Side-chain recognition between a nanobody and a phosphopantetheinyl transferase domain

The starting design was a 125-residue nanobody that lay with all three CDR loops and part of its framework against the target, a 4'-phosphopantetheinyl transferase domain-containing protein from unclassified Bdellovibrionales. Every structure and outcome here reflects a computed view of the interface, and none was measured in a laboratory.

Target sequence: MIYKIFSGNAPIPTDILKQFTSSVRAQSYYYSRMALLECLQSMDQPGELTDLNIINHHHLEKFPNFLVSLSHTQNVGAGVIAATKECQSIGMDIEFCTRLIDPKTSKFFKTLHDQEHGGDNLLWLWVKKEASFKALSSTILNKTLVLTDIWIRGDEFGLIKNPQTLGKIILNEENVLGQKLLVAIALLF

Starting nanobody sequence: QVQLVESGGGLVQAGGSLRLACIASGRTLDIEMTAWFRQAPGKEREFVAAIKIEYGGAYYGESVKGRFTISRDNAKNTVYLQMNRLKPEDTAVYFCAASESDDALSLKPESFQFWGQGTQVTVSS

A model of the two together, with the target as the first chain:
């Protein structure tokens, strides 16, 4: 498993800029895909942005044994690649540690089945839920999956309907643009 | 730039079903999230459901969870709301809304930049 973070003030190619009316959207699209391209480059698989067609948010079309996930936030893009022999699916979510979550929104992701460490940090729970959802959604036939159907306990996740552990979460911190960035990666086994 | 048009509203008996559609046009790549809100006469707009366009992550209001399903067809730039087991309390004008950012996960009307005209749903007892 390899992940990369892409950030800074890199110029966005004009052919990408013209696809969007929002420069923020163009940047998030470009940066997340540049991070994924850097993953490929570090695997000795050099390529172009046009090689990054993703099938069902699960794997690369050109490299069907490469599981992928993308995420972005405020001037930062991220991508992760894992081999299909390592897990069934992968999900990624990133967020700056300074991100404020309105407590009223916790009902959309937090349940009685979740186990928080360190008290009231809703951001960590939310990032883990988002990563876990991405890992599950590409492989689950249930079309009504929502964040409150997922339980988080430490670095493990599963579905409330079947309380078996389905996967593992890796949570890292990165220093990006002078701030701490949370990186959650969910592996579905 | 982004335009949203709702369809599928109407009159239905309690226990029945309706399927709403929200068709987006224009610069649809700008949309990260689409949501349904509803407003009954004399009441505030209420969050119903939302979906992240790229990954399909869905969010539901407590009063509709388990009865309503939000889905997307990105090839048609369309988001659907399947409403099952309808109740008279579901009677409202249903609005489609879209946001340029998933950072607006407050699920409040203020977080959405684009709005449709609304479609009436009436559930008779």
């Amino acid at each position: 498993m390899i992940y990369k973070i892409f950030s800074g003030n890199a110029p966005i190619p004009t052919d990408i800029l013209k696809q969007f009316t929002s420069s923020v959207r163009a940047q998030s699209y470009y940066y997340s895909r540049m991070a994924l391209l850097e993953c490929l480059q570090s695997m000795d698989q050099p390529g172009e942005l046009t090689d990054l067609n993703i099938i069902n948010h699960h794997h690369l079309e050109k490299f069907p044994n490469f599981l992928v996930s993308l995420s972005h936030t405020q001037n930062v893009g991220a991508g992760v690649i894992a081999a299909t022999k390592e897990c069934q699916s992968i999900g990624m979510d990133i967020e700056f540690c300074t991100r404020l979550i309105d407590p009223k929104t916790s009902k959309f992701f937090k349940t009685l089945h979740d186990q928080e460490h360190g008290g009231d940090n809703l951001l960590w729970l939310w990032v883990k839920k988002e990563a876990s959802f991405k890992a599950l959604s590409s492989t689950i036939l249930n079309k009504t999956l929502v964040l409150t159907d997922i339980w988080i306990r430490g670095d493990e996740f599963g579905l409330i309907k079947n309380p078996q552990t389905l996967g593992k979460i890796i949570l890292n911190e990165e220093n990006v643009l002078g701030q701490k960035l949370l990186v959650a990666i969910a592996l579905l086994f | 730039q982004v335009q949203l048009v709702e369809s599928g509203g109407g009159l239905v008996q309690a226990g029945g079903s309706l399927r709403l559609a929200c068709i987006a046009s224009g610069r649809t790549l700008d949309i990260e999230m689409t949501a349904w809100f509803r407003q009954a006469p004399g009441k505030e707009r209420e969050f119903v459901a939302a979906i992240k366009i790229e990954y399909g992550g869905a969010y539901y209001g407590e009063s509709v969870k388990g009865r309503f399903t939000i889905s997307r067809d990105n090839a048609k730039n369309t988001v659907y709301l399947q409403m099952n087991r309808l109740k008279p309390e579901d009677t409202a004008v249903y609005f489609c809304a879209a946001s340029e950012s998933d950072d607006a996960l407050s699920l409040k009307p203020e977080s959405f930049q684009f709005w449709g005209q609304g479609t009436q749903v009436t559930v008779s007892s």

Numbering runs sequentially along each chain, without an antibody scheme. CDR1 lay along target residues 18 to 25, with the nanobody's Glu32 reaching target Arg25 and His72. CDR2 extended from target His57 to Leu147, its Lys52 pairing with target Glu130. CDR3 met target Arg99, Phe108 and Trp126. Each variant was made from the best design so far, called the template.

1. The predicted affinity conferred by G57T with S106V far exceeded that of the starting template. In CDR2, Gly57 had only grazed target Phe133, whereas threonine rested against both Phe133 and Leu147. In CDR3, Ser106 had lacked a steady partner, and valine merely brushed target Arg99. Filling the nonpolar patch is a plausible explanation, although neither substitution was tested alone. Both were carried forward.

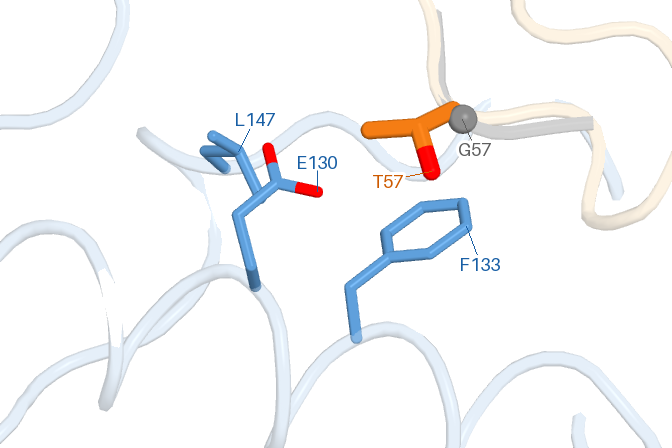
G57T is shown near target Glu130, Phe133 and Leu147, with the old side chain gray, the new one orange and target residues blue. Each close-up shows one of several predicted models, with close polar atoms joined by dashes; the text goes by what most predictions agree on, which may be fewer bonds.

2. T57P was computed against the template, and the outcome was negative for binding. Proline touched the same target residues as threonine, Phe133 and Leu147, so the contacts did not explain the decline. Its ring restricts the backbone and leaves no amide hydrogen, which may have suited this loop poorly. Thr57 stayed.

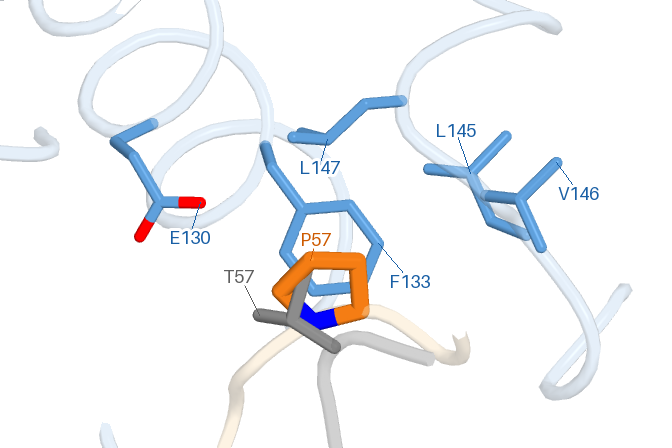
T57P is shown with target Glu130, Phe133, Leu145, Val146 and Leu147.

3. Judged against the template, G56T conferred greatly diminished predicted binding. Both residues made only glancing contact with target Phe133. Glycine can adopt backbone angles that a branched residue cannot, so the cost may have lain in the shape of CDR2. Gly56 was retained.

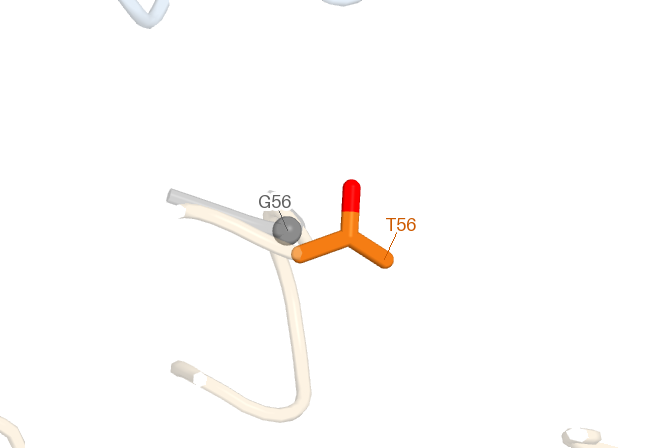
G56T is shown with no target residue near enough to be drawn.

4. The modelled affinity conferred by E54I exceeded that of the template. At this CDR2 position, both residues leaned on target His57 and hydrogen-bonded to it through their backbone. The salt bridge from Glu54 to target Arg33 in the starting design was already absent from the template, so the charge had no evident partner. The unchanged contacts left the gain unexplained. Ile54 was carried forward.

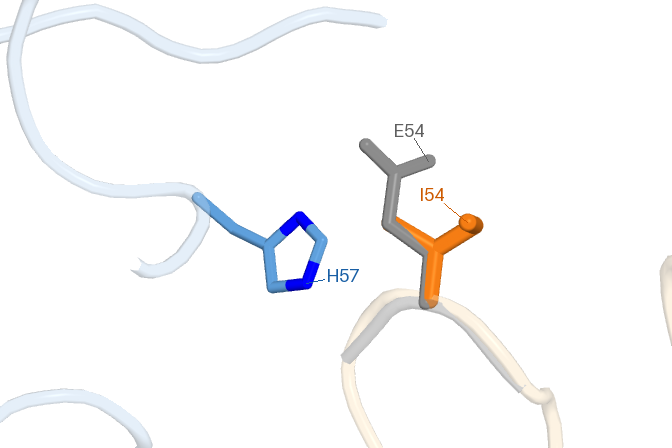
E54I is shown beside target His57.

5. For K52G with T57I, the computed outcome was negative for binding. Glycine abolished the salt bridge from Lys52 to target Glu130, while isoleucine preserved the contacts with target Phe133 and Leu147. The nanobody's Ala104 also parted from target Trp126. The lost ion pair was the likelier cause, but the two substitutions were not separated, and neither was kept.

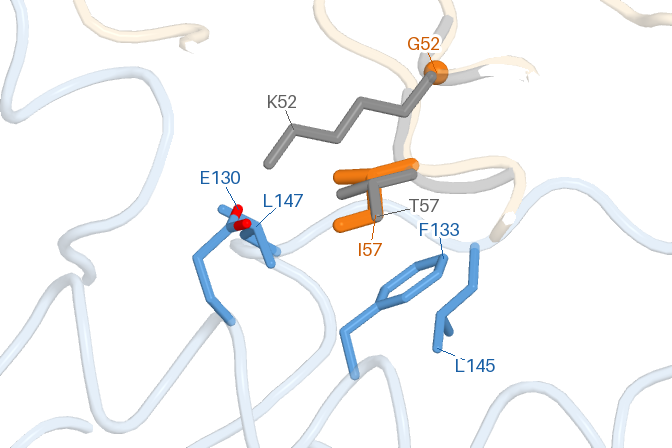
T57I and K52G are shown with target Glu130, Phe133, Leu145 and Leu147.

6. Relative to the template, E32L with A104T conferred much weaker predicted binding. Leucine still lay against target Arg25 but could form neither the salt bridge to it nor the hydrogen bond to target His72. In CDR3, threonine traded the contact of Ala104 with target Trp126 for a slight touch on Arg99. The nanobody's Asp30 also lost its hold on target Ser22. Either substitution could have contributed, and the template stood.

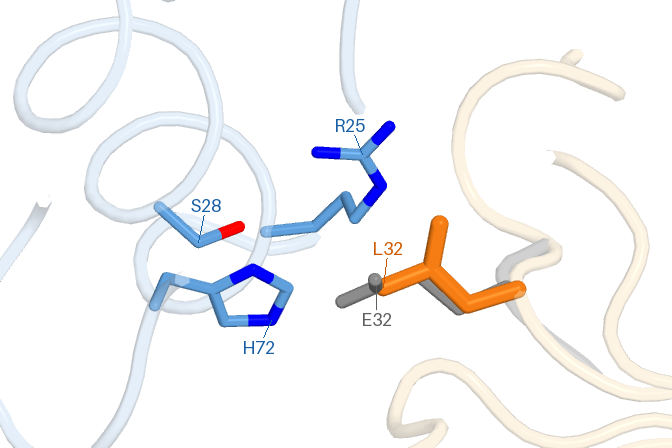
E32L is shown with target Arg25, Ser28 and His72.

7. The expected affinity conferred by L29Y with Y55E trailed far behind that of the template. Tyr29 reproduced the contacts of leucine with target Phe20 and Arg25. Glu55 gained a salt bridge to target Lys134 but gave up the tyrosine's contact with His57 and its hydrogen bond to the Leu70 backbone. The new ion pair evidently did not offset the combined costs, and both substitutions were discarded.

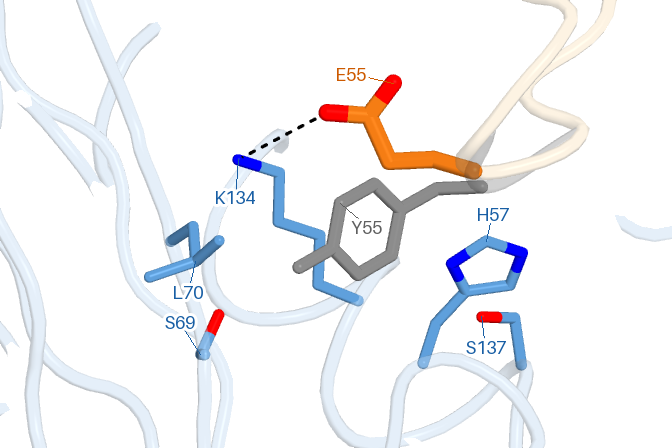
Y55E is shown with target His57, Ser69, Leu70, Lys134 and Ser137.

8. D30Q, K52N, D103W and L105W were computed together, and the outcome was strongly negative for binding. Gln30 kept only part of the aspartate's hydrogen bonding to target Thr21 and Ser22. Asn52 and Trp103 removed the salt bridges to target Glu130 and Arg99, respectively. Both tryptophans found nonpolar contact with the target, but the whole nanobody shifted. No single substitution could be blamed, and none was adopted.

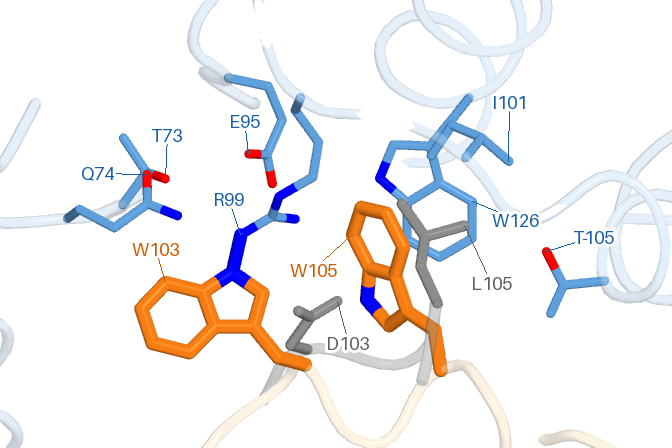
L105W and D103W are shown with target residues including Gln74, Arg99, Ile101, Thr105 and Trp126.

9. Compared with the template, E32R conferred diminished predicted binding. Arginine placed a positive charge beside target Arg25, where glutamate had supplied a complementary one, and the hydrogen bond to target His72 disappeared. These lost polar interactions, together with repulsion, probably explained the decline. Glu32 remained.

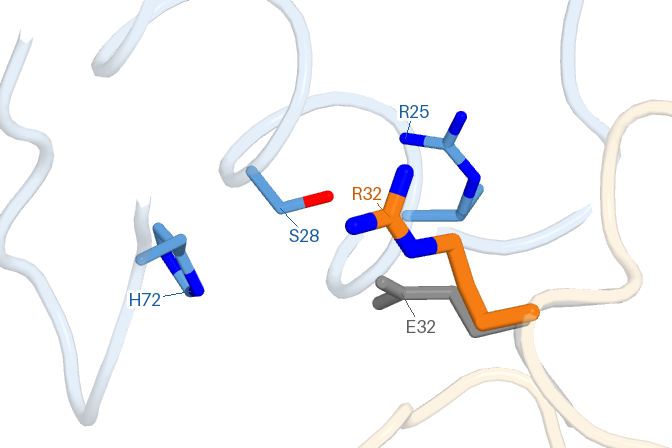
E32R is shown with target Arg25, Ser28 and His72.

10. The predicted affinity conferred by L29S roughly equalled that of the template. Serine preserved the contact with target Phe20 and the main-chain hydrogen bond to Arg25, and added a bond to the backbone of target Gln19. A large nonpolar side chain thus seemed unnecessary at this CDR1 position. The template kept Leu29.

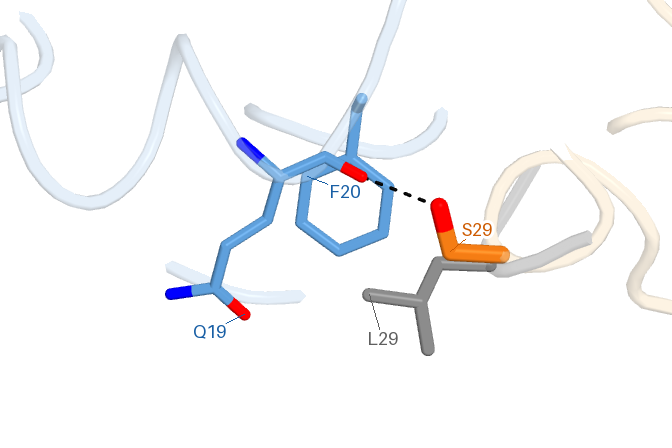
L29S is shown with target Gln19 and Phe20.

11. For E32F, the computed outcome was strongly negative for binding. The variant could not be placed on the target with confidence, so no new contacts could be read. A bulky ring with no carboxylate presumably fitted poorly between target Arg25 and His72, consistent with the leucine and arginine results. Glu32 again remained.

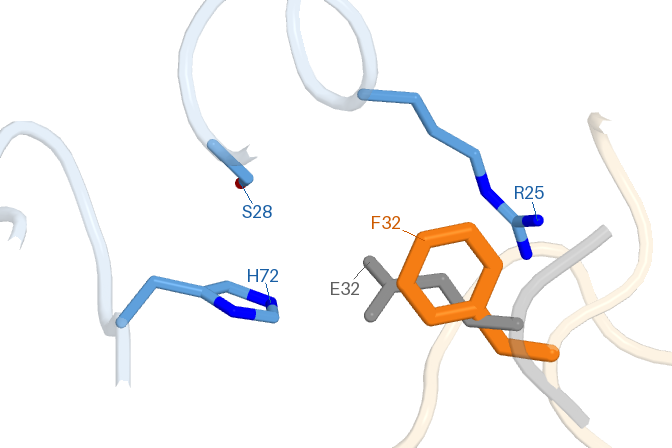
E32F is shown with target Arg25, Ser28 and His72.

12. Judged against the template, R27N, I54E, A58P and E100D together conferred improved predicted binding. In CDR1, Asn27 rested on target Thr21, replacing the arginine's hydrogen bond to the Lys18 backbone. In CDR2, Pro58 settled against target Phe133, Leu145 and Val146, where alanine had only skimmed the last two. In CDR3, Asp100 kept the hydrogen bond to target Ser22 and added contact with Val24. Restoring Glu54 left its contacts unchanged and undid an earlier favorable substitution. Closer packing may explain the net gain, but no substitution could be credited alone. All four were carried forward.

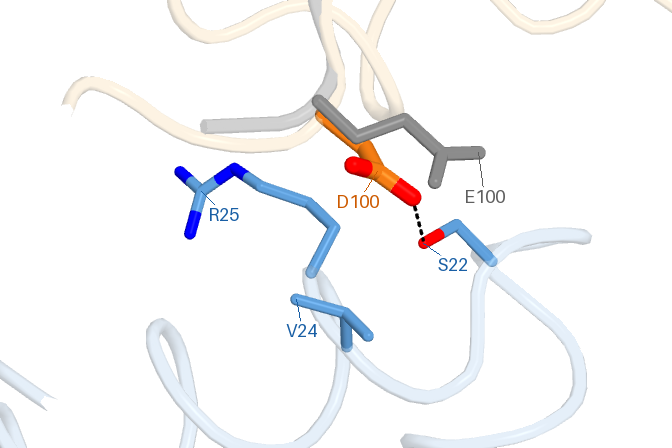
E100D is shown with target Ser22, Val24 and Arg25.

13. The modelled affinity conferred by E54N with V106D trailed that of the template. Asn54 engaged target His57 just as glutamate had. Asp106 lost the valine's faint contact with target Arg99 and formed no salt bridge, despite its opposite charge. These small differences did not clearly explain the decline, and neither substitution was kept.

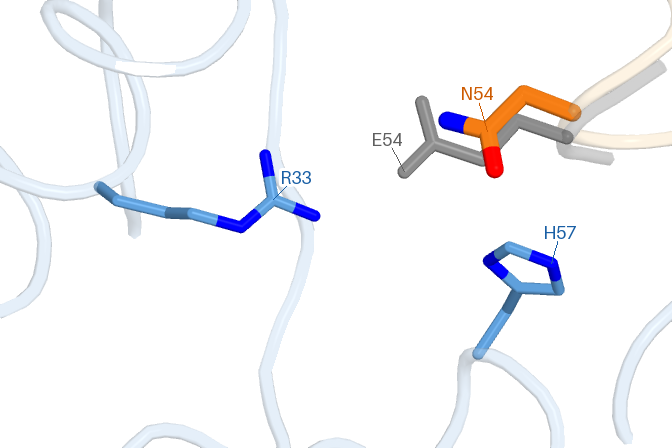
E54N is shown with target Arg33 and His57.

14. N27L with Y55N gave a computed outcome that was negative for binding. Leu27 touched target Thr21 as asparagine had. Asn55 still met target His57 and Lys134 but no longer bonded to the Leu70 backbone, and the nanobody's Glu54 lost its packing against His57. A smaller polar residue may have covered this surface less well, although the pair was not separated. The template was unchanged.

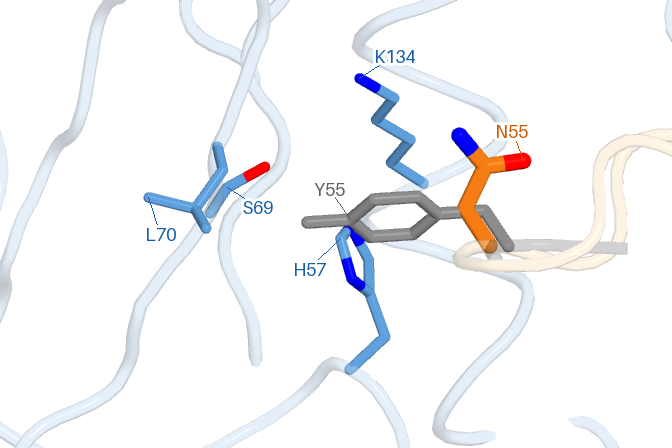
Y55N is shown with target His57, Ser69, Leu70 and Lys134.

15. Relative to the template, Y55I conferred essentially no change in predicted binding. Isoleucine also lacked the hydrogen bond to target Leu70, but it kept His57 and Lys134 and reached Phe133. This suggested that nonpolar contact could stand in for that bond. Tyr55 was retained.

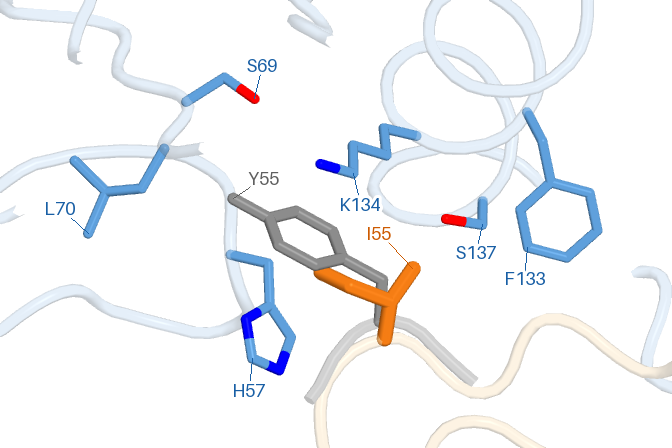
Y55I is shown with target His57, Ser69, Leu70, Phe133, Lys134 and Ser137.

The best design overall was variant 12, which differed from the start by R27N, G57T, A58P, E100D and S106V. Its predicted binding was far better than that of the starting design, and its interface was modelled with confidence.

Final nanobody sequence: QVQLVESGGGLVQAGGSLRLACIASGNTLDIEMTAWFRQAPGKEREFVAAIKIEYGTPYYGESVKGRFTISRDNAKNTVYLQMNRLKPEDTAVYFCAASDSDDALVLKPESFQFWGQGTQVTVSS

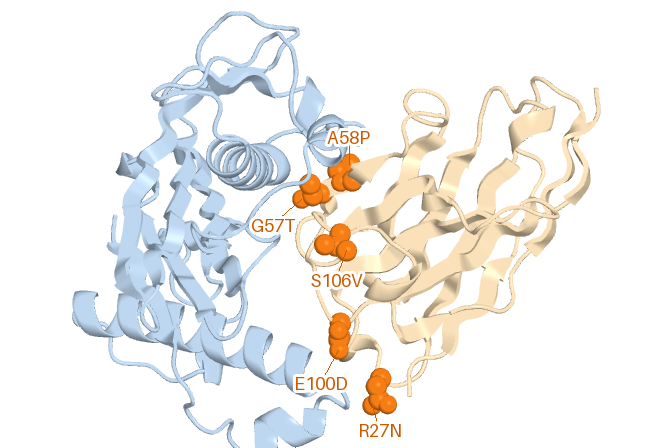
The final complex is shown with the target pale blue, the nanobody pale orange and the side chains that differ from the start as orange spheres.

The predictions favored a binder that combined polar anchors with close nonpolar packing. The clearest preference was for glutamate at nanobody position 32, which in the final model lay against target Arg25 and hydrogen-bonded to Ser28 and His72. Lys52 and Asp103 paired with target Glu130 and Arg99, and Asp30 and Asp100 bonded to the Thr21 and Ser22 loop, although these were altered only in combinations. Compact Thr57 and Pro58 covered the target patch of Phe133 and Leu145 to Leu147, while the nanobody's Phe47, Tyr59, Ala104, Leu105 and Leu107 covered target Phe108 and Trp126. Position 55 accepted tyrosine or isoleucine, and position 29 leucine or serine. The predictions disfavored positive or bulky nonpolar residues at 32, threonine in place of Gly56, proline at 57, and combinations that removed the Lys52 salt bridge or put glutamate or asparagine at 55.